Student: The target is an antitoxin VbhA domain-containing protein from Paraburkholderia: MTNVTMLPKDELAKRHATVTNAIATQRLEGLEMNRETIADLESWARGEIELTTARERALARIEATRLRRLAEGAWPPAADPLAD

The starting design is a 69-residue minibinder: MKKKMTAKELLKAFRRFIKAMRKLRRELKKVEEEGSENKEDAIEYIKQKMGADLIVFVEQLYKFLRENR

Here is the predicted structure of the unmutated complex.
């Protein structure tokens, strides 16, 4: 059986348009996300990764930043439950 | 009961995405007003969360486009 899992050209164009339109929507609100998320969405549009993979990578980046900030002591504002 | 994503459901997804962006923009403003030495790092964290919300919106927009052609 020939497994035709490659995306047809119409599917590739549809994915590309989806990513382009979503990014444009975010930019209309005056916002941008990091470059790694854009790169993963472009990889999904090319059929290189699943969209769930892009989501998992985005969540992993968020968690890595959280852990780094905790390790540096820079992020959690000192919660002072007894200062008042 | 609809299985197919409608234009009305896409509008709802768009509104949720905008609401999430505006919430994160408010968080960004709070970070800037606090004057924290680590505000650049906090800004990057907020941008990462915006990226996750963008992916959710991409998923819904793609579902609409796929199901309506």
């Amino acid at each position: 059986m020939t497994n035709v899992t490659m995306l047809p050209k119409d599917e590739l164009a549809k994915r590309h348009a989806t990513v382009t339109n979503a990014i444009a929507t975010q930019r209309l609100e005056g916002l941008e996300m990091n470059r790694e998320t854009i790169a993963d969405l472009e990889s999904w549009a090319r059929g290189e990764i699943e969209l769930t993979t892009a989501r998992e990578r985005a969540l992993a980046r968020i968690e890595a930043t959280r852990l780094r900030r905790l390790a540096e002591g820079a992020w959690p504002p000192a919660a002072d439950p007894l200062a008042d | 009961m609809k299985k197919k994503m409608t234009a009305k459901e896409l509008l709802k997804a768009f509104r949720r995405f905008i609401k999430a962006m505006r919430k994160l923009r408010r968080e960004l403003k709070k970070v800037e007003e606090e004057g924290s030495e680590n505000k650049e790092d906090a800004i990057e964290y907020i941008k990462q969360k915006m990226g996750a919300d963008l992916i959710v919106f991409v998923e819904q927009l793609y579902k609409f486009l796929r199901e309506n052609r």

Where do they meet?

Tutor: All structures and binding outcomes here are computed predictions, with no experiment behind them. Binder helix 2 lays L54, I55 and V58 on a largely hydrophobic surface that includes the target's A22, L41, W44 and L51. The binder's D41 and E59 form salt bridges with target R68 and R55, while helix 1 meets target T25, E29 and L31. We compare each mutant with the reference, the best design so far.

Student: With N38E/E59R, would the binder hold the target more firmly?

Tutor: No, far less firmly, by prediction. In the reference, loop residue N38 rests on target A74 and E59 pairs with target R55. The mutant has no reliable pose. Repulsion between arginines is plausible, but the edits aren't separated.

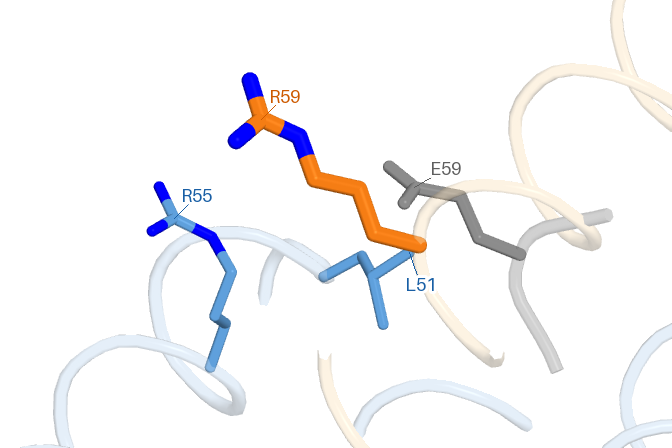
E59R beside target L51 and R55, with the old side chain gray, the new one orange and target residues blue. Throughout, dashed lines are the polar contacts of just the one model drawn; only those that persist from model to model count as bonds in the text.

Student: How does A42R/E59A look for binding?

Tutor: Unremarkable, with predicted binding about unchanged. Binder position 42 loses a faint contact with target R69, and 59 loses its salt bridge to target R55. That bridge may be dispensable, or new contacts with target L82 may compensate.

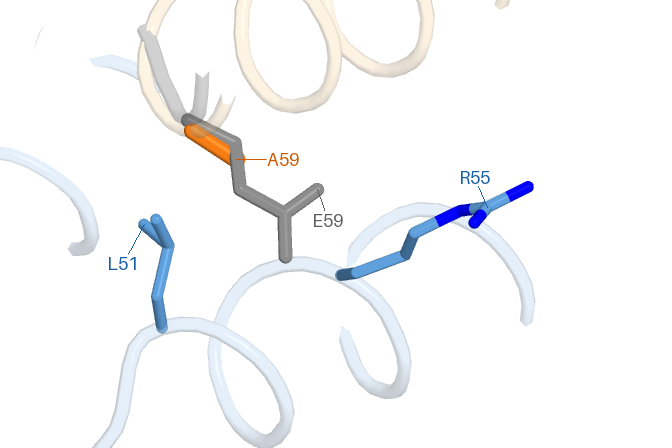
E59A with target L51 and R55.

Student: How would binding shift with A42D/E44L?

Tutor: It is predicted to strengthen, making this the reference. Where A42 only grazes target R69, D42 forms a salt bridge. L44 makes little contact, but replaces an acid close to target E36. Both helix 2 edits plausibly improve the charge match.

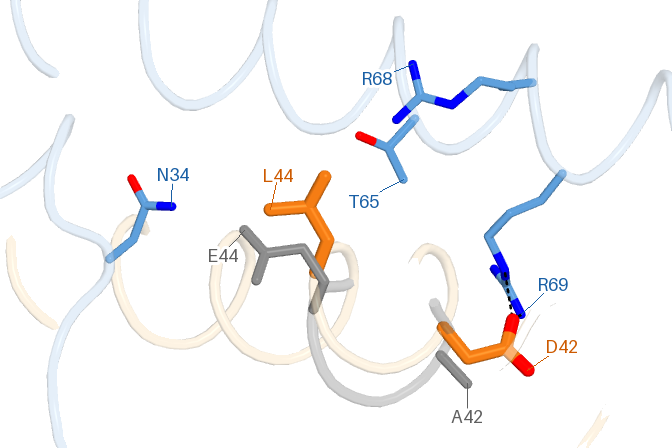
E44L and A42D with target N34, T65, R68 and R69.

Student: What would you anticipate from I18T/L44F?

Tutor: A decline in predicted binding. On helix 1, I18 lies against target E29, which the smaller threonine scarcely reaches. F44 settles on target T65, while binder Q48 loses its hydrogen bond to that residue. Either loss could matter.

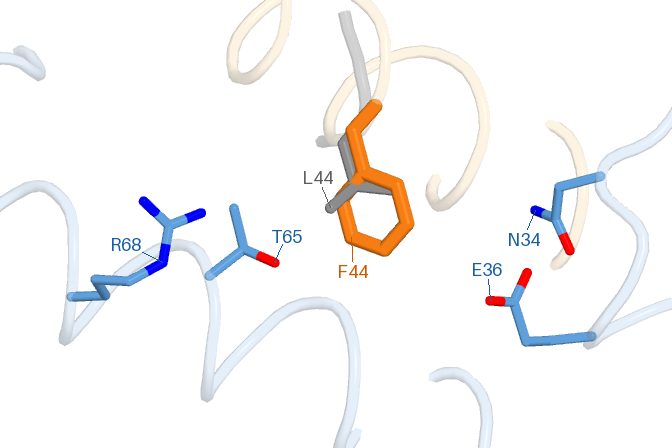
L44F with target N34, E36, T65 and R68.

Student: Would F57Y/V58I give a firmer hold?

Tutor: No, the modelled hold is about the same. Either ring at binder position 57 rests on target A22. I58 keeps valine's hydrophobic contacts and adds target V19 and A22, so extra contacts needn't bring a gain.

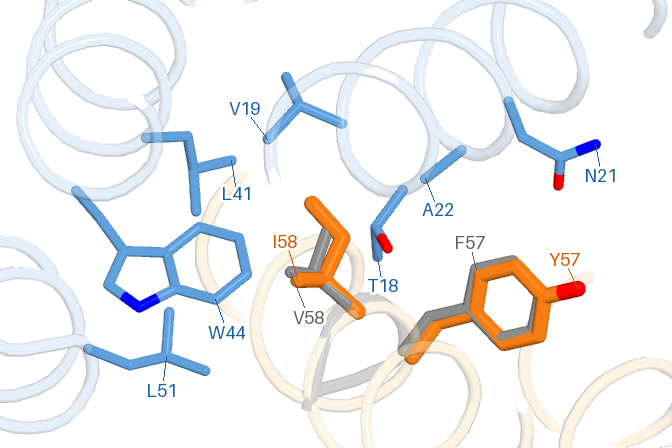
V58I and F57Y with target T18, V19, A22, L41, W44 and L51.

Student: How does A52M/Y62R look?

Tutor: Poor; predicted binding deteriorates sharply, and the pose changes. M52 reaches target R55, A58 and L59, where alanine makes little contact. R62 trades tyrosine's contacts with target E11, K14 and W44 for a hydrogen bond to T18. Either added bulk or lost aromatic packing might displace helix 2.

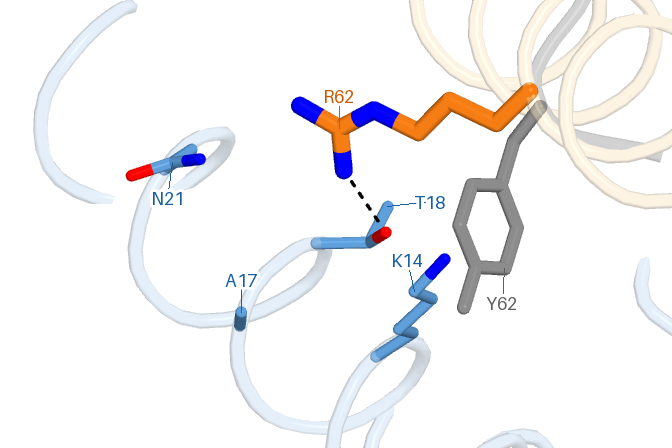
Y62R with target K14, A17, T18 and N21, the old binder laid onto the new pose.

Student: What happens to binding if the binder takes on V58L/Y62M?

Tutor: It strengthens in the prediction, and both edits enter the reference. L58 touches the target more lightly than valine, and M62 keeps target W44 but loses the hydrogen bond to E11. Binder K47 gains target E32, M33 and N34, while helix 1 loses some packing. The local contacts don't explain the gain; the binder may settle differently.

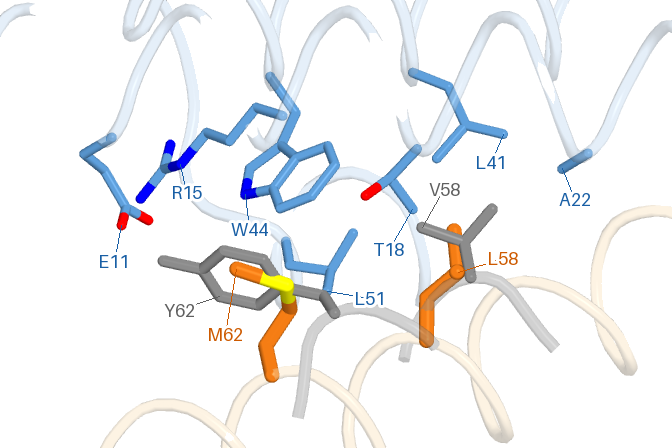
Y62M and V58L with target E11, T18, L41, W44 and L51.

Student: What outcome would you expect from I55Q/L61Y?

Tutor: A large predicted decline, with no dependable placement of the binder. The reference's I55 nestles among target T37, L51, A54 and R55, while L61 just brushes target T18. A polar amide may suit the first site badly, though the bulkier tyrosine could contribute.

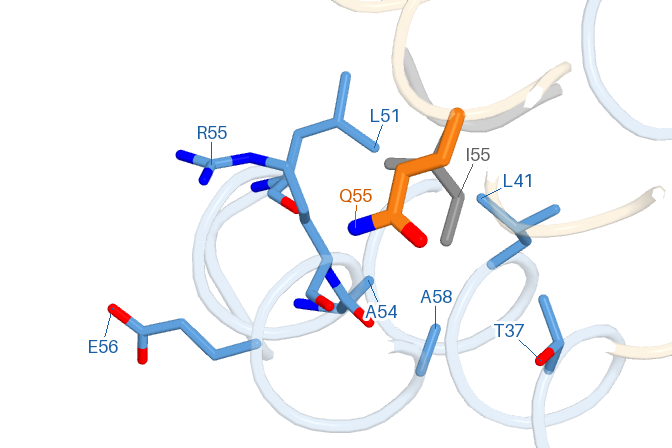
I55Q laid onto the earlier design's pose, with target T37, L41, L51, A54 and R55.

Student: Would the binder grip more firmly with E27K/D41E?

Tutor: Yes, according to the prediction, and this becomes the reference. On helix 1, E27 has no stable partner, whereas K27 lies along the target's tail at A79, D80 and P81, hydrogen bonding to the backbone of D80 and A83. Lysine plausibly suits that acidic stretch. E41 keeps the salt bridge to target R68 and adds packing and a backbone hydrogen bond with R69. Either edit may be responsible.

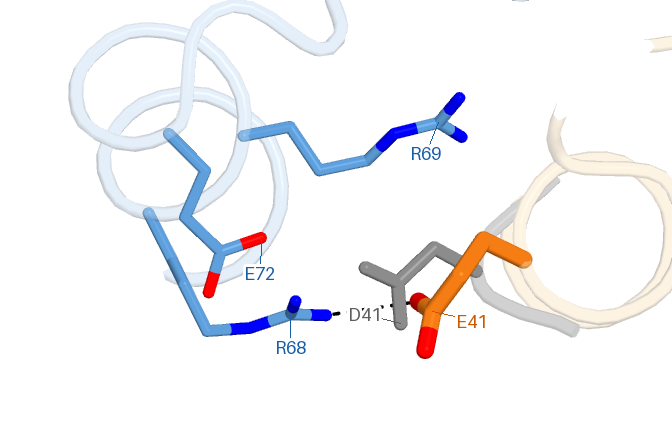
D41E with target R68, R69 and E72.

Student: What is the outlook for I55Y/E59Y?

Tutor: Poor; computed binding falls steeply, and no credible pose emerges. The reference's I55 and E59 both contact target L51 and R55. Two large rings may crowd that patch, besides removing a salt bridge.

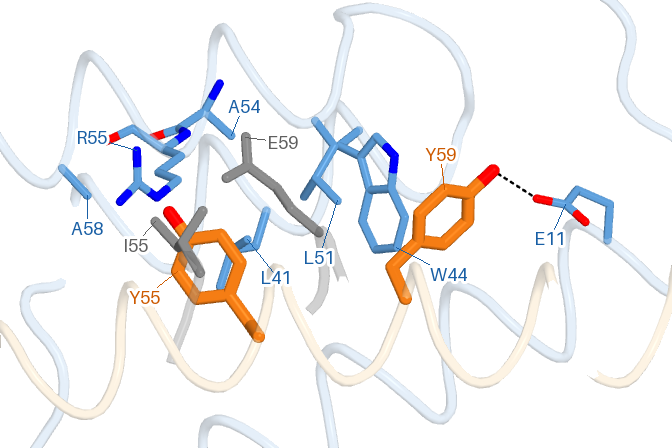
I55Y and E59Y with target L41, W44, L51, A54 and R55.

Student: How would binding respond to L58A/E59D?

Tutor: It is predicted to stay about level. A58 loses leucine's packing on target L41, and D59 keeps target L51 but loses the bridge to R55. Binder F14 and F17 regain target T25, perhaps offsetting those losses.

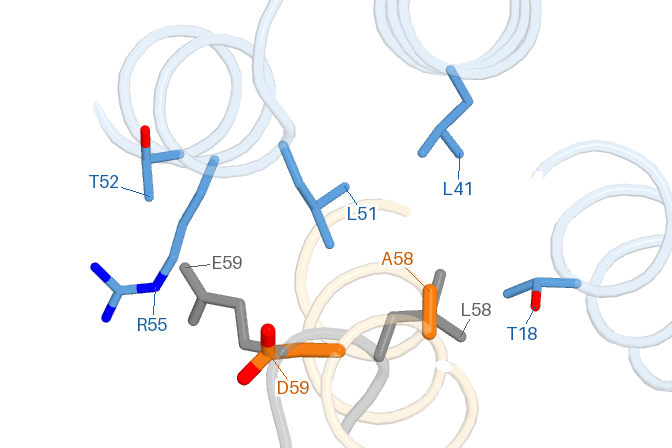
E59D and L58A with target T18, L41, L51 and R55.

Student: What would you anticipate for K47L/M62H?

Tutor: A decline in modelled binding. K47 lies along the target's E32, M33 and N34 loop, with a backbone-to-backbone hydrogen bond to N34; leucine hardly reaches it. H62 keeps target W44 and adds a hydrogen bond to E11. Losing the loop may outweigh that bond, though neither edit is isolated.

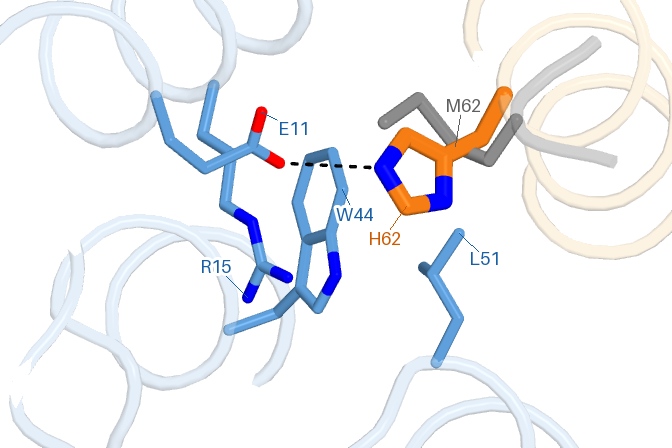
M62H with target E11, R15, W44 and L51.

Student: Would L24V/K30F tighten the hold?

Tutor: No, it is expected to be about as firm as before. On helix 1, position 24 switches from target P81 to L31. F30 covers target A78, A79 and D80, where lysine only skims A79. Binder Y45 loses target L82, so gains and losses may cancel.

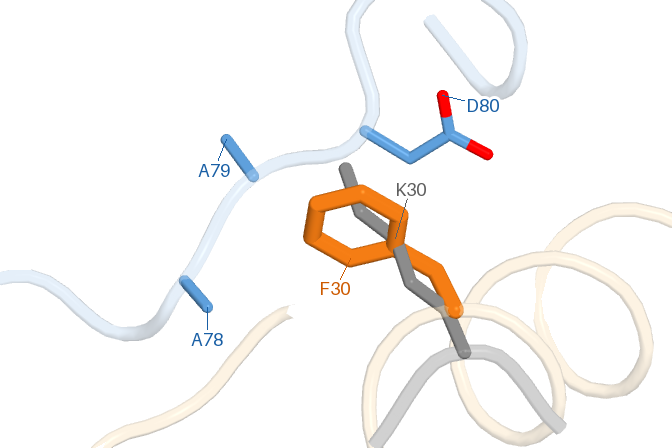
K30F with target A78, A79 and D80.

Student: How does S36T/D42G look?

Tutor: Unremarkable, with computed binding much the same. Binder loop position 36 loses a glancing contact with target A78. G42 gives up the salt bridge to target R69 and contacts with P77 and A78. A new bridge from binder K49 to target D84 may compensate.

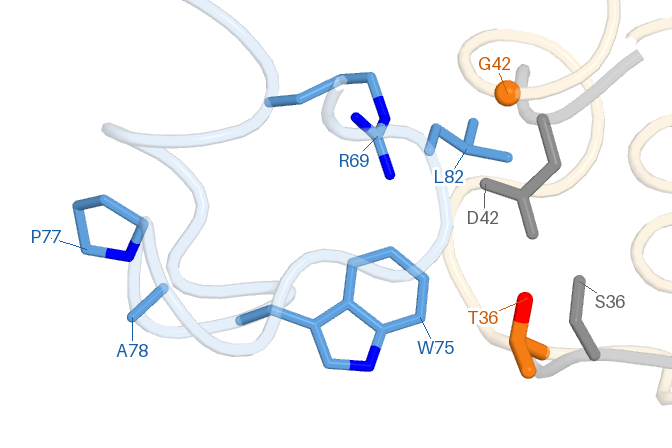
D42G and S36T with target R69, P77, A78 and L82.

Student: How would E41Y/D42E shift binding?

Tutor: It is predicted to weaken. Y41 hydrogen bonds to target R68 and E72 but cannot keep the salt bridge. E42, though still acidic, only grazes target R69. Losing both neighboring charge pairs is a plausible cause.

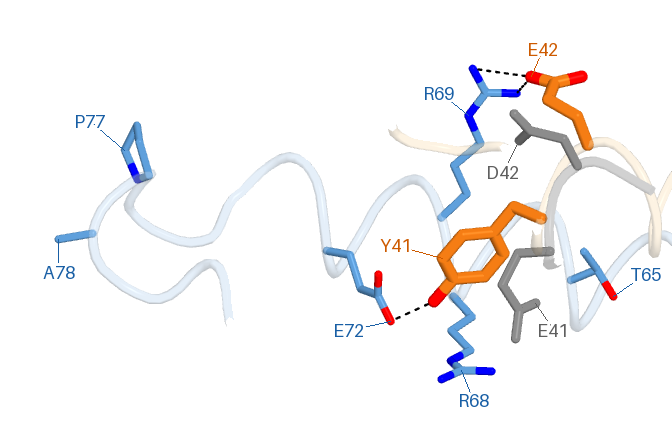
E41Y and D42E with target R68, R69, E72, P77 and A78.

Student: What would you expect of L44Y/L58A?

Tutor: A predicted decline. L44 makes little contact, whereas Y44 hydrogen bonds to target E36. However, A58 loses target L41, and binder K47 loses its packing on target E32 through N34. L58A also appears in a neutral mutant, which casts suspicion on the tyrosine without isolating it.

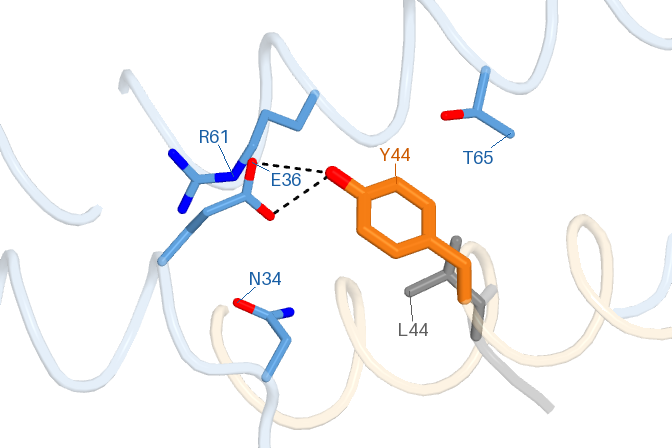
L44Y with target N34, E36, R61 and T65.

Student: Would K47R/L58I make the binder hold on more firmly?

Tutor: No, about as firmly, by prediction. R47 preserves lysine's contacts with the target loop, including the backbone bond to N34. I58 keeps target L41 and adds T18, W44 and L51. Both edits conserve the side chain's character, which may explain the tolerance.

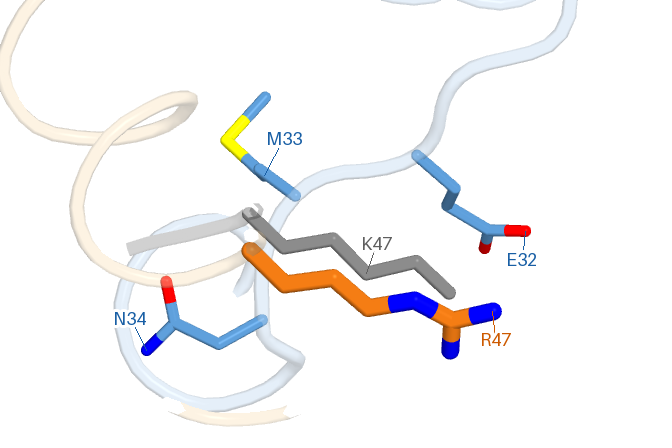
K47R with target E32, M33 and N34.

Student: Which design comes out best overall?

Tutor: The one carrying E27K/D41E/A42D/E44L/V58L/Y62M. It has a confidently modelled interface and is predicted to bind far better than the start. Its sequence is: MKKKMTAKELLKAFRRFIKAMRKLRRKLKKVEEEGSENKEEDILYIKQKMGADLIVFLEQLMKFLRENR

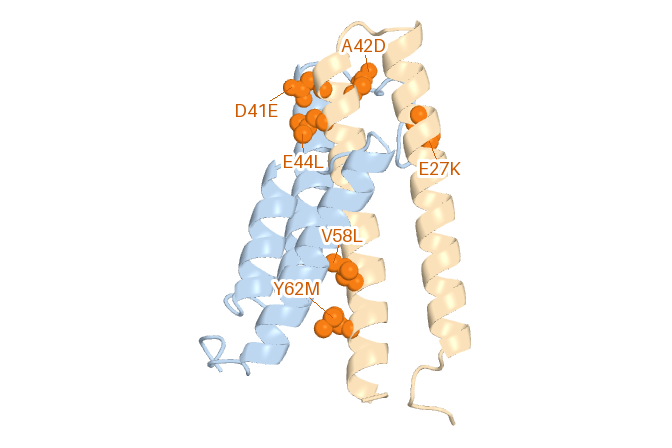
The final complex, with the target pale blue, the binder pale orange and side chains that differ from the start as orange spheres.

Student: So what does this target want from a binder?

Tutor: Since the edits come in pairs, individual preferences are inferences. The predictions favor a hydrophobic face on helix 2, with L54 on target A22 and M33, I55 against target L51 and A54, and M62 on target W44. Binder position 58 accepts several aliphatic sizes. Binder Y45 and Q48 also carry the interface around target I62 and T65, as does R25 at target E29, though no edit probes them.

Around that face, they favor acids at binder 41 and 42 facing target R68 and R69, although glycine at 42 is tolerated in one mutant. They also favor leucine over an acid at binder 44, lysine at 27 beside the target's acidic tail, and a long basic side chain at 47 along the target's E32 to N34 loop.

They disfavor mutants with aromatics at binder 44 or without both salt bridges at 41 and 42. The steepest predicted losses accompany glutamine or tyrosine at 55, arginine or tyrosine at 59, and the A52M/Y62R pair, so those are the first to avoid.